Editing a minibinder against a Nudix hydrolase domain-containing protein

The starting design is a 72-residue minibinder with three helices. Its target is a Nudix hydrolase domain-containing protein from Nitrobacteraceae, possibly a single domain of it. All structures and binding outcomes here come from computation, and none is measured.

Target sequence: MKYKQFAALPFRVEASELSILLITTRRKRRWSVPKGSPMLCKRPHRVAAIEAYEEAGLRGKIGRQALGRFKHSKRKGKRRILCEVALYPLQVKKQHGRFPERGQRKLIWLPASQAARRVHRGKLRRLIESFARVHAKRH

Starting design: QSSEEIERLAQEFMARFQRFAESDDDDDEDAEDEIIRMYDRTISILWTQYRETGDLRALELREEVQDSVFDQ

Co-folded model of the target and the binder:
């Protein structure tokens, strides 16, 4: 089985503006989204929600359908491998000030277009842009 | 695509990926983006060859390429 991860795209709408929460990765300090590896007996979207809480203190409504998938590399031992990440939309209802990984990452809310530009160009950026387009068409 | 061409394509990608995987520069996002594009292109070519011609070697090479980049 391919190595997979599950990520949350945390968003909220305030005054009709779509905002996305980004976090920095632990080792590379790059702007990205909360994500993690499979958990025993957990559906992928539930894993994404759990990781959003553990890494960013977020609670809300997690979508059951992935927005899409992107790849990234990670180091395992002396070599890098690829991981495939499924991205799930998380409508944030609560942002806790205390949570398991507090202080390990920077967190930032940005308007969706700014969030897309803050992540490295590639599939994750395109997924954020597509999510924003779908939102704009509904409003 | 001949059998020699798909064999060369797969081997060139896997060699290129091995150099990427052994590099110490984990912060080079452009290198990461490039290797992912090359992976996706290689997989697509091999899959298309198998789907359109039934070439089982293309299918085997696709699996080898996938195994070379993902953790076991």
């Amino acid at each position: 089985m391919k190595y997979k991860q599950f990520a949350a795209l945390p968003f909220r709408v305030e005054a009709s503006e779509l905002s996305i929460l980004l976090i920095t990765t632990r080792r590379k300090r790059r702007w990205s989204v909360p994500k993690g590896s499979p958990m025993l007996c957990k559906r992928p979207h539930r894993v994404a929600a759990i990781e959003a809480y553990e890494e960013a203190g977020l609670r809300g409504k997690i979508g059951r359908q992935a927005l899409g998938r992107f790849k990234h590399s990670k180091r395992k031992g002396k070599r890098r491998i690829l991981c495939e990440v499924a991205l799930y939309p998380l409508q944030v209802k609560k942002q806790h000030g205390r949570f398991p990984e507090r202080g390990q990452r920077k967190l930032i809310w940005l308007p969706a277009s700014q969030a897309a530009r803050r992540v490295h160009r590639g599939k994750l950026r395109r997924l954020i842009e597509s999510f924003a387009r779908v939102h704009a068409k509904r409003h | 695509q001949s059998s020699e061409e798909i064999e060369r394509l797969a081997q060139e990608f896997m060699a290129r990926f091995q150099r990427f995987a052994e590099s110490d520069d984990d912060d080079d996002e452009d290198a990461e983006d490039e290797i992912i594009r090359m992976y996706d292109r290689t997989i697509s070519i091999l899959w298309t060859q198998y789907r359109e011609t039934g070439d089982l070697r293309a299918l085997e090479l696709r699996e080898e390429v996938q195994d070379s980049v993902f953790d076991q």

The binder sits against a positively charged face of the target's strands and loops. In helix 1, F17 lies against target I81 and L82, F20 against target S73 and R80, and A21 pairs its backbone with that of R80. An acidic loop follows, with D26 forming salt bridges to target R75 and R80. Helix 2 runs past target R30, H120, R121, S73 and K71. At the end of helix 3, V69 pairs backbones with target L82, and the tail reaches target Y3 and K76.

Each step edits the parent, meaning the best design so far. Edits always refer to binder residues.

Step 1 is D24E, E29L and I36L. The variant is scored, and the predicted verdict is strongly detrimental. In the parent, E29 forms a salt bridge with target R30 and hydrogen bonds with target H120, I36 rests against target K71, and D24 only grazes target R75. The variant cannot be placed reliably. Leucine cannot make the side-chain bonds of E29, but the other edits may also contribute. The parent stays.

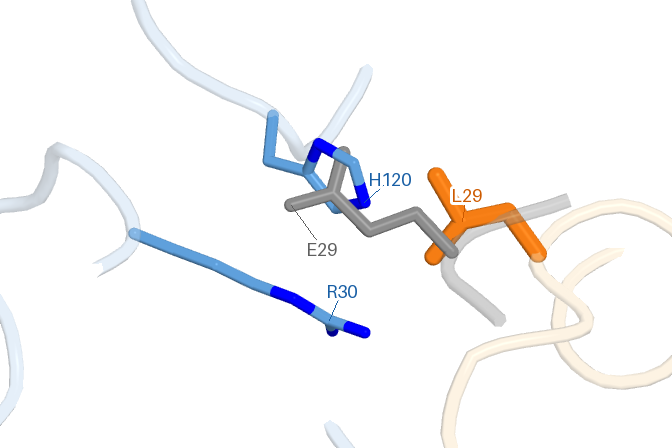
E29L beside target R30 and H120, with the old side chain gray, the new one orange and target residues blue. Here and below, any dashes link polar atoms that lie close in one sampled model; only those that persist from model to model count as bonds in the text.

Step 2 is S23A. With it, the binder is predicted to bind more tightly. This loop position hydrogen bonds to target R75 through the backbone, so the bond survives removal of the hydroxyl. Nearby, binder D25 gains a salt bridge with target R80, perhaps because the loop settles differently. S23A is carried forward.

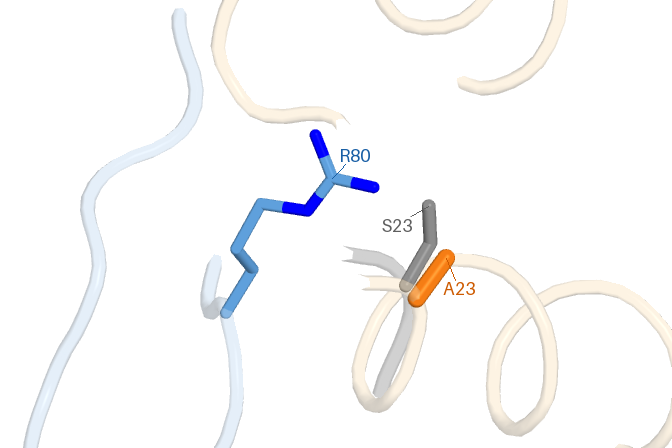
S23A with target R80.

Step 3 is F17L, F20K and Y39G. If these go ahead, the parent is expected to remain much the better binder. No dependable pose emerges. The edits remove aromatic rings from three places: F17 against target L82, F20 against target S73 and R80, and Y39 against target K71 and L82. Lost packing is a likely cause, and K20 also brings positive charge toward an arginine.

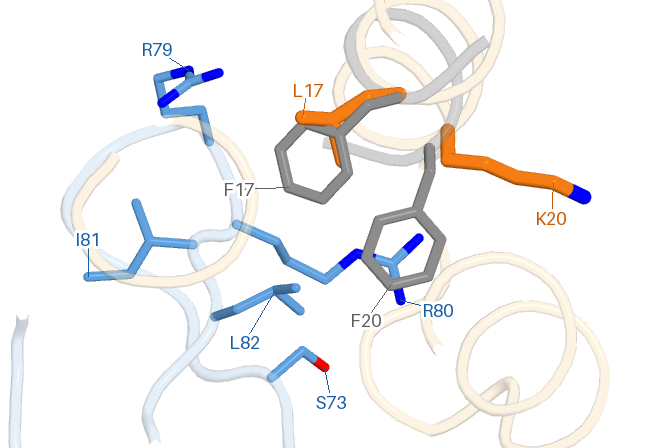
F20K and F17L overlaid on the parent's pose, with target S73, R79, R80, I81 and L82.

Step 4 is A21W. Scored on its own, it is predicted to be strongly detrimental. A21 nestles against target R79 and R80 and shares a backbone hydrogen bond with R80, whereas the tryptophan variant has no convincing placement. That bond requires the chains to approach closely, and a bulky indole probably prevents it. Alanine stays.

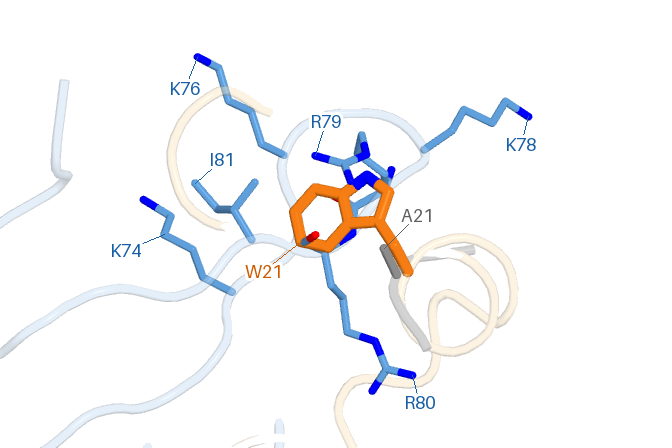
A21W overlaid on the parent's pose, with target K74, K76 and K78 through I81.

Step 5 is F17R, F20Y and D25K. With these, the modelled binding is far weaker, and the pose is again uncertain. Arginine replaces a hydrophobic contact with target L82, lysine reverses the charge that paired with target R80, and tyrosine adds a hydroxyl near target S73. Added positive charge plausibly suits this basic surface poorly, though no edit is isolated. None is kept.

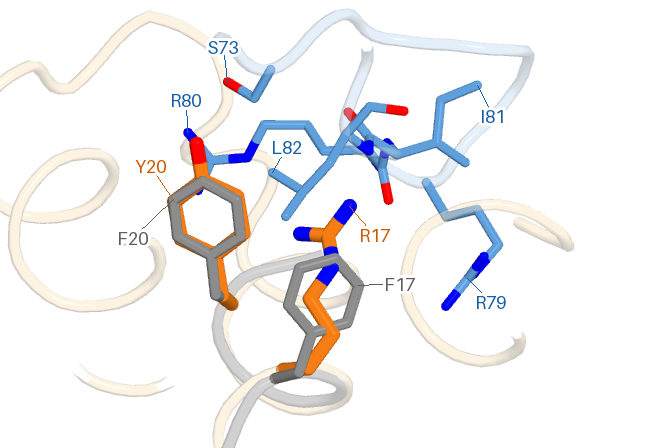
F17R and F20Y overlaid on the parent's pose, with target S73, R79, R80, I81 and L82.

Step 6 is F20Y, D26L and D28N. If they go ahead, the parent is predicted to remain the better binder. Y20 keeps the phenylalanine's contacts and adds a hydrogen bond to target S73, so tyrosine can be accommodated. Position 28 stays at the fringe of target R30. L26, however, gives up salt bridges with target R75 and R80 and backbone bonds to target K28 and R30, and merely brushes R80. Losing this acid is the likeliest cost.

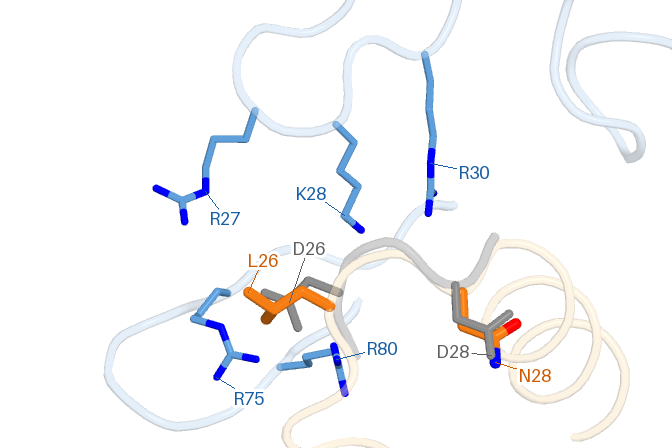
D26L and D28N with target R27, K28, R30, R75 and R80.

Step 7 is F20H, A23Y and E29D. Once scored, the variant is predicted to be strongly detrimental. D29 retains the salt bridge to target R30, but H20 hardly reaches target S73 and R80, and Y23 loses the backbone bond to target R75. Binder Q18 lets go of target R79, and A21 loses its pairing with target R80. The damage appears to center on the end of helix 1 and the loop after it. The parent stays.

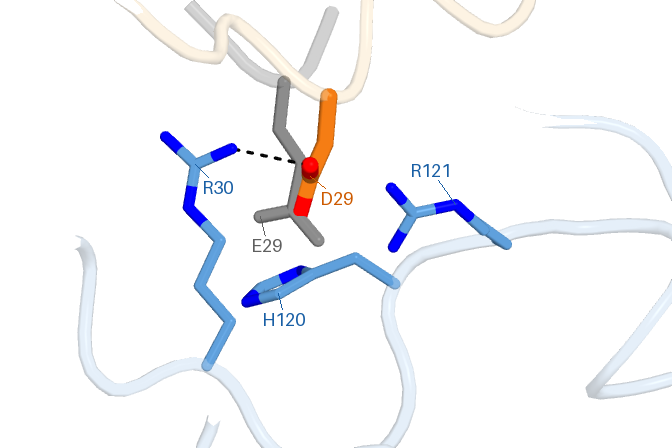
E29D with target R30, H120 and R121.

Step 8 is E22Q, E29Y and Q72Y. With these, the binder is expected to bind much less tightly. Y29 still lies against target R30 and H120 but has no salt bridge, Q22 loses a faint contact with target K78, and Y72 finds target K76. Binder Q18 and D25 lose their links to target R79 and R80, while E32 gains a salt bridge with target R121. The contacts do not single out a cause, and the edits are dropped.

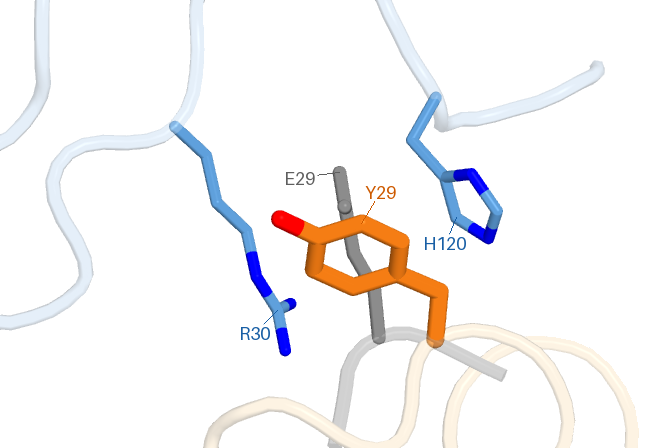
E29Y with target R30 and H120.

Step 9 is E29Q, Q66D and F70A. If these go ahead, the parent is predicted to be outperformed. Q29 keeps its place against target R30 and H120 without the salt bridge, so that charge pair is dispensable here. D66 comes just within reach of target M1 and K2. Where F70 lay against target L82 and C83, A70 meets target K2 and Y3 and makes a backbone bond to target R79. Binder D27 also gains a salt bridge with target K28, while E32 loses one with target R30. The smaller residue may let helix 3 seat better, but the gain belongs to the set, and all three edits are carried forward.

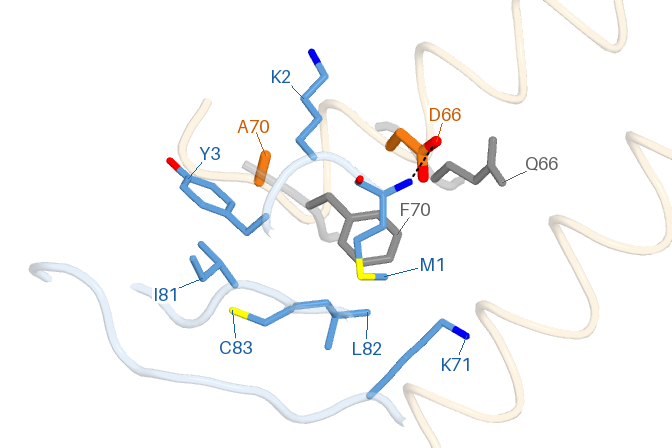
F70A and Q66D with target M1, K2, Y3, K71, I81, L82 and C83.

Step 10 is R19P, D24K and D71G. The variant is scored, and the predicted verdict is beneficial. Position 19 has no lasting target contact before or after, and position 24 still just skims target R75. G71 gives up the aspartate's contacts with target Y3 and K76 and sits loosely near target R79 and I81. In the binder's loop, D26 regains a backbone bond to target K28 and D27 gains a salt bridge with target R30, while D25 loses its bridge to target R80. A shift in the loop may help, but the edited residues' own contacts do not explain the gain. This variant becomes the parent.

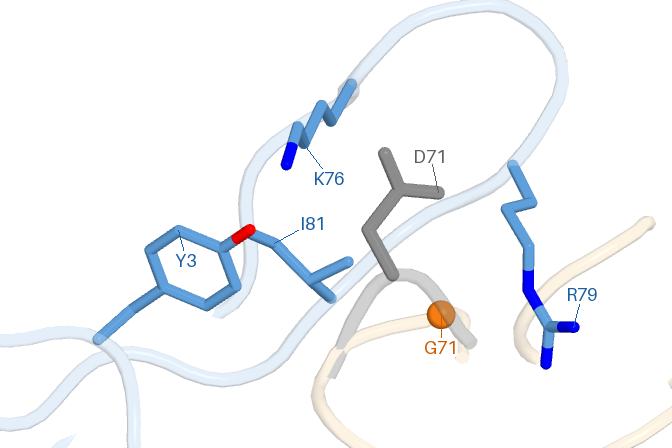
D71G with target Y3, K76, R79 and I81.

Step 11 is A21L, I36L and G71A. With these, predicted binding is far weaker, and no reliable pose is found. Leucine enlarges position 21 beside target R79 and R80, echoing the crowding suspected with tryptophan. I36L reshapes the contact with target K71, and G71A adds a methyl near target I81, so either could share the blame. The parent stays.

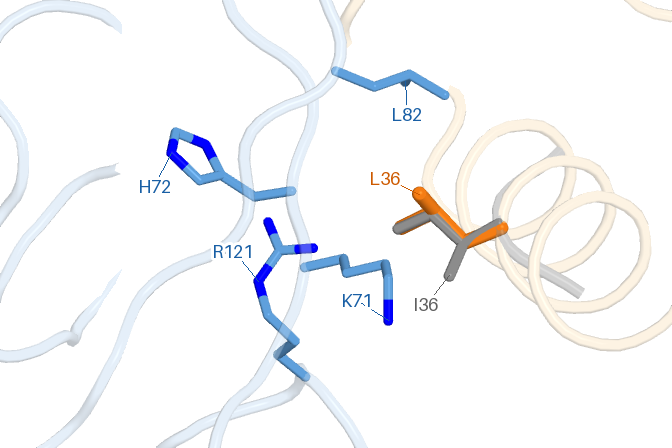
I36L with target K71, H72, L82 and R121.

Step 12 is E32V, V69I and A70V. If they go ahead, the parent is expected to be the better binder by a wide margin. E32 lies along target H72 and S73 and hydrogen bonds to both the backbone and side chain of S73, while V32 merely touches S73. I69 keeps the pairing with target L82, and V70 still meets target K2 and Y3. Binder F20, I35 and Q72 lose contacts with target S73, L82 and K2, respectively. The missing glutamate bonds are a plausible cause, though added bulk in helix 3 may also matter.

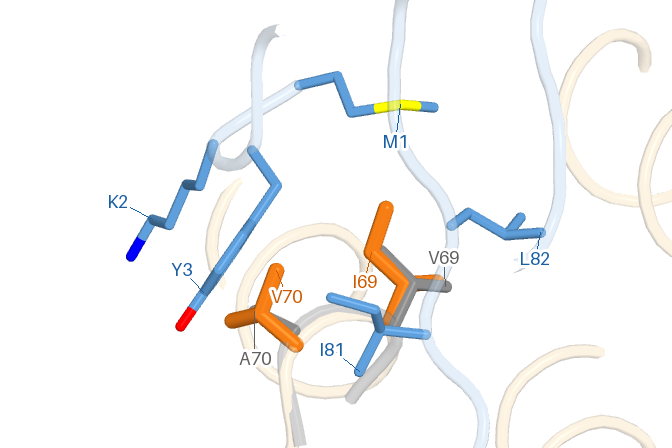
V69I and A70V with target M1, K2, Y3, I81 and L82.

Step 13 is Q29W, Y39V and A70E. The scored variant is predicted to be strongly detrimental, with no trustworthy placement. Tryptophan may crowd target R30 and H120, valine probably cannot span target M1, K71 and L82 as Y39 does, and glutamate adds bulk and charge beside target K2 and Y3. These effects cannot be separated, and none of the edits is kept.

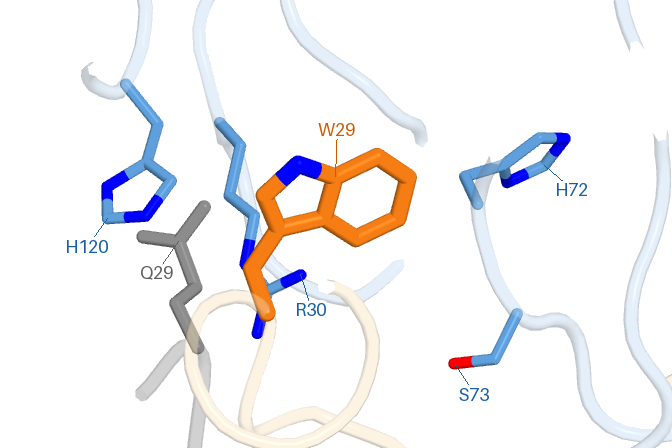
Q29W overlaid on the parent's pose, with target R30, H72, S73 and H120.

Step 14 is A70F, a return to the starting residue. With it, the binder is predicted to bind far less tightly. The ring contacts target K2 and L82 in place of the alanine's K2 and Y3. Binder I35 loses target L82, Y39 loses target M1, and E63 loses a salt bridge with target K2, and new contacts elsewhere do not compensate. This single edit shows that the predictions favor alanine in this parent, probably because the ring displaces neighboring contacts.

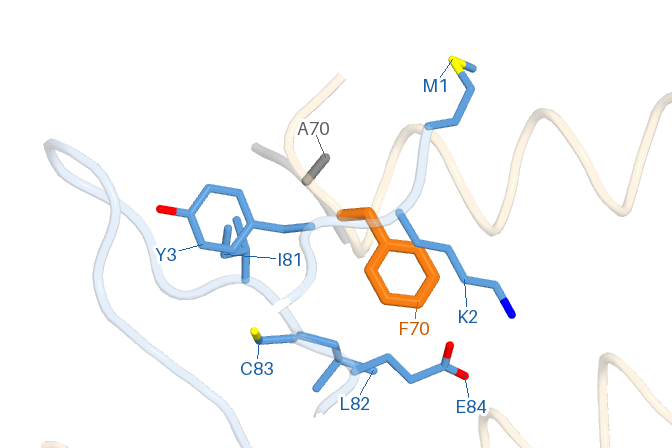
A70F with target M1, K2, Y3 and I81 through E84.

Step 15 is A21M, K24R and D30N. If these go ahead, the parent is predicted to remain the better binder. M21 preserves the contact with target R79 and the pairing with target R80, so a larger residue can fit here, perhaps if it is flexible and unbranched. R24 gains a backbone bond to target R75. Neutral N30 loses the salt bridge with target R121, which may explain the decline, as may binder I35 slipping off target L82.

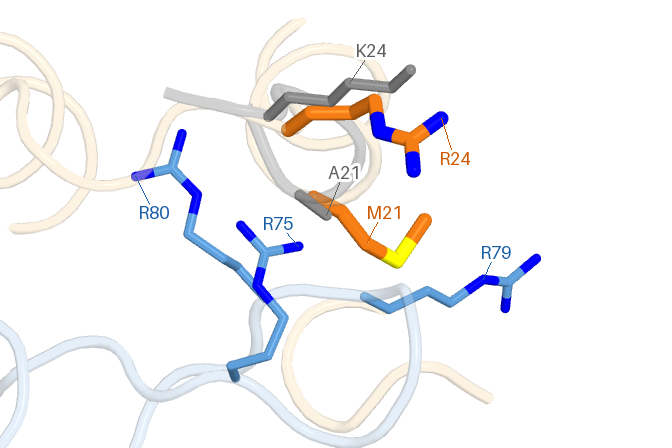
A21M and K24R with target R75, R79 and R80.

Step 16 is D27E, E32S and D67A. The variant is scored, and the predicted verdict is detrimental. E27 trades a salt bridge with target R30 for a backbone bond to it and a hydrogen bond to target S73. The short S32 still bonds to S73 but no longer reaches its backbone or target H72. A67 cannot keep the salt bridge with target K2, and binder D26 loses its bridge to target R75. Thinner charge pairing is a reasonable explanation. The parent stays.

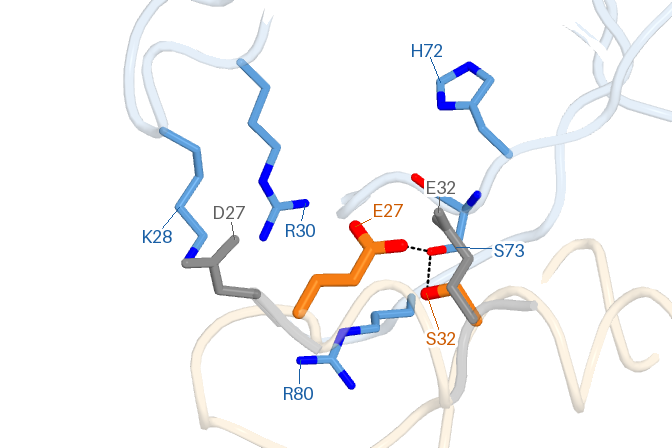
D27E and E32S with target K28, R30, H72, S73 and R80.

Step 17 is A21L, D33K and I36V. With these, binding is expected to be much weaker, and the pose is unresolved. Leucine again occupies the close approach to target R79 and R80. Lysine replaces an acid that hydrogen bonds to target H120, and valine shortens the residue against target K71. Crowding at position 21 would fit the earlier steps, but it is not isolated here. The edits are dropped.

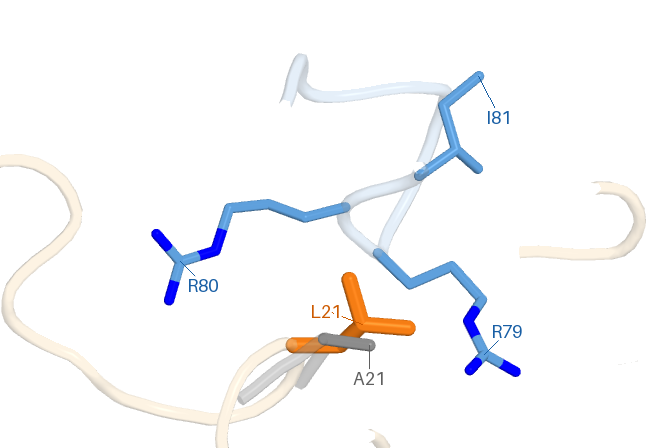
A21L overlaid on the parent's pose, with target R79, R80 and I81.

Step 18 is Q72H. If it goes ahead, the parent is predicted to be roughly matched. The terminal glutamine's hydrogen bond to target K2 gives way to glancing contact with K2 and target Y3, suggesting that this bond contributes little. The parent is retained.

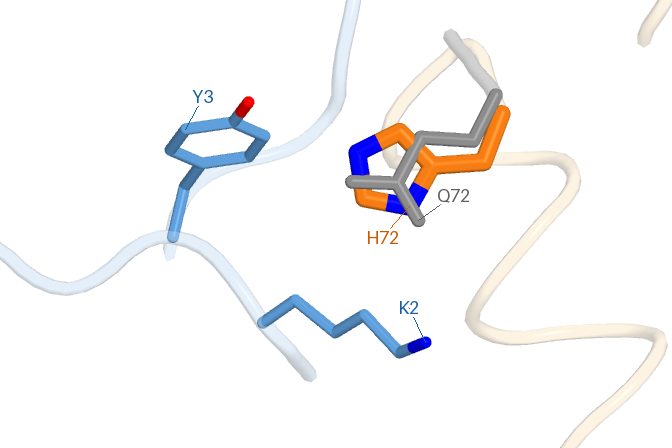
Q72H with target K2 and Y3.

The best design is the one from step 10, carrying R19P, S23A, D24K, E29Q, Q66D, F70A and D71G. Its modelled interface is confident, and it is predicted to bind far better than the start.

Final design: QSSEEIERLAQEFMARFQPFAEAKDDDDQDAEDEIIRMYDRTISILWTQYRETGDLRALELREEVDDSVAGQ

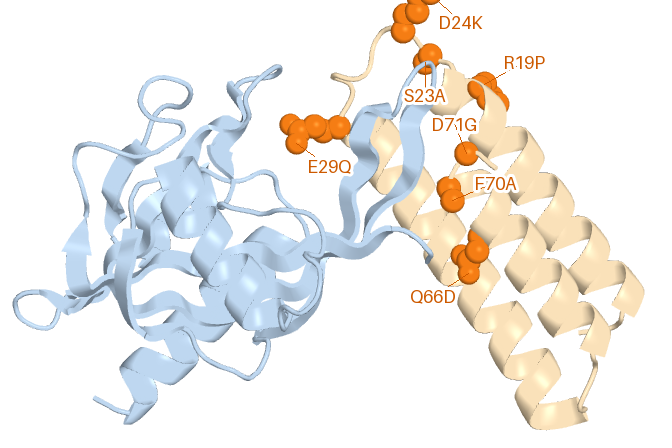
The whole final complex, with the target pale blue, the binder pale orange and side chains that differ from the start as orange spheres.

Against this target, the predictions favor backbone pairing with R80 and L82, made by binder A21 and V69, with small side chains close by. Single edits support alanine over tryptophan at binder position 21, over phenylalanine at 70 and over serine at 23.

The remaining preferences rest on contacts and combined edits, so they are less certain. Binder F17, I35 and Y39 give target L82 hydrophobic cover, F20 lays a ring against target S73 and R80, and I36 meets target K71. Acids suit the surrounding basic residues: binder D26 faces target K28 and R75, D27 faces target R30, D30 faces target R121, D40 faces target K71, and E63 and D67 face target K2. Binder E32 has the reach to hydrogen bond with target S73, and D33 does the same for target H120. Charge is not needed everywhere, since the favored design has glutamine at 29 and lysine at the peripheral position 24, and position 72 tolerates histidine.

The predictions argue against bulk at binder positions 21 and 70, stripping the aromatic rings from 17, 20 and 39, and replacing the acids at 26, 30, 32 and 33 with neutral or positive side chains.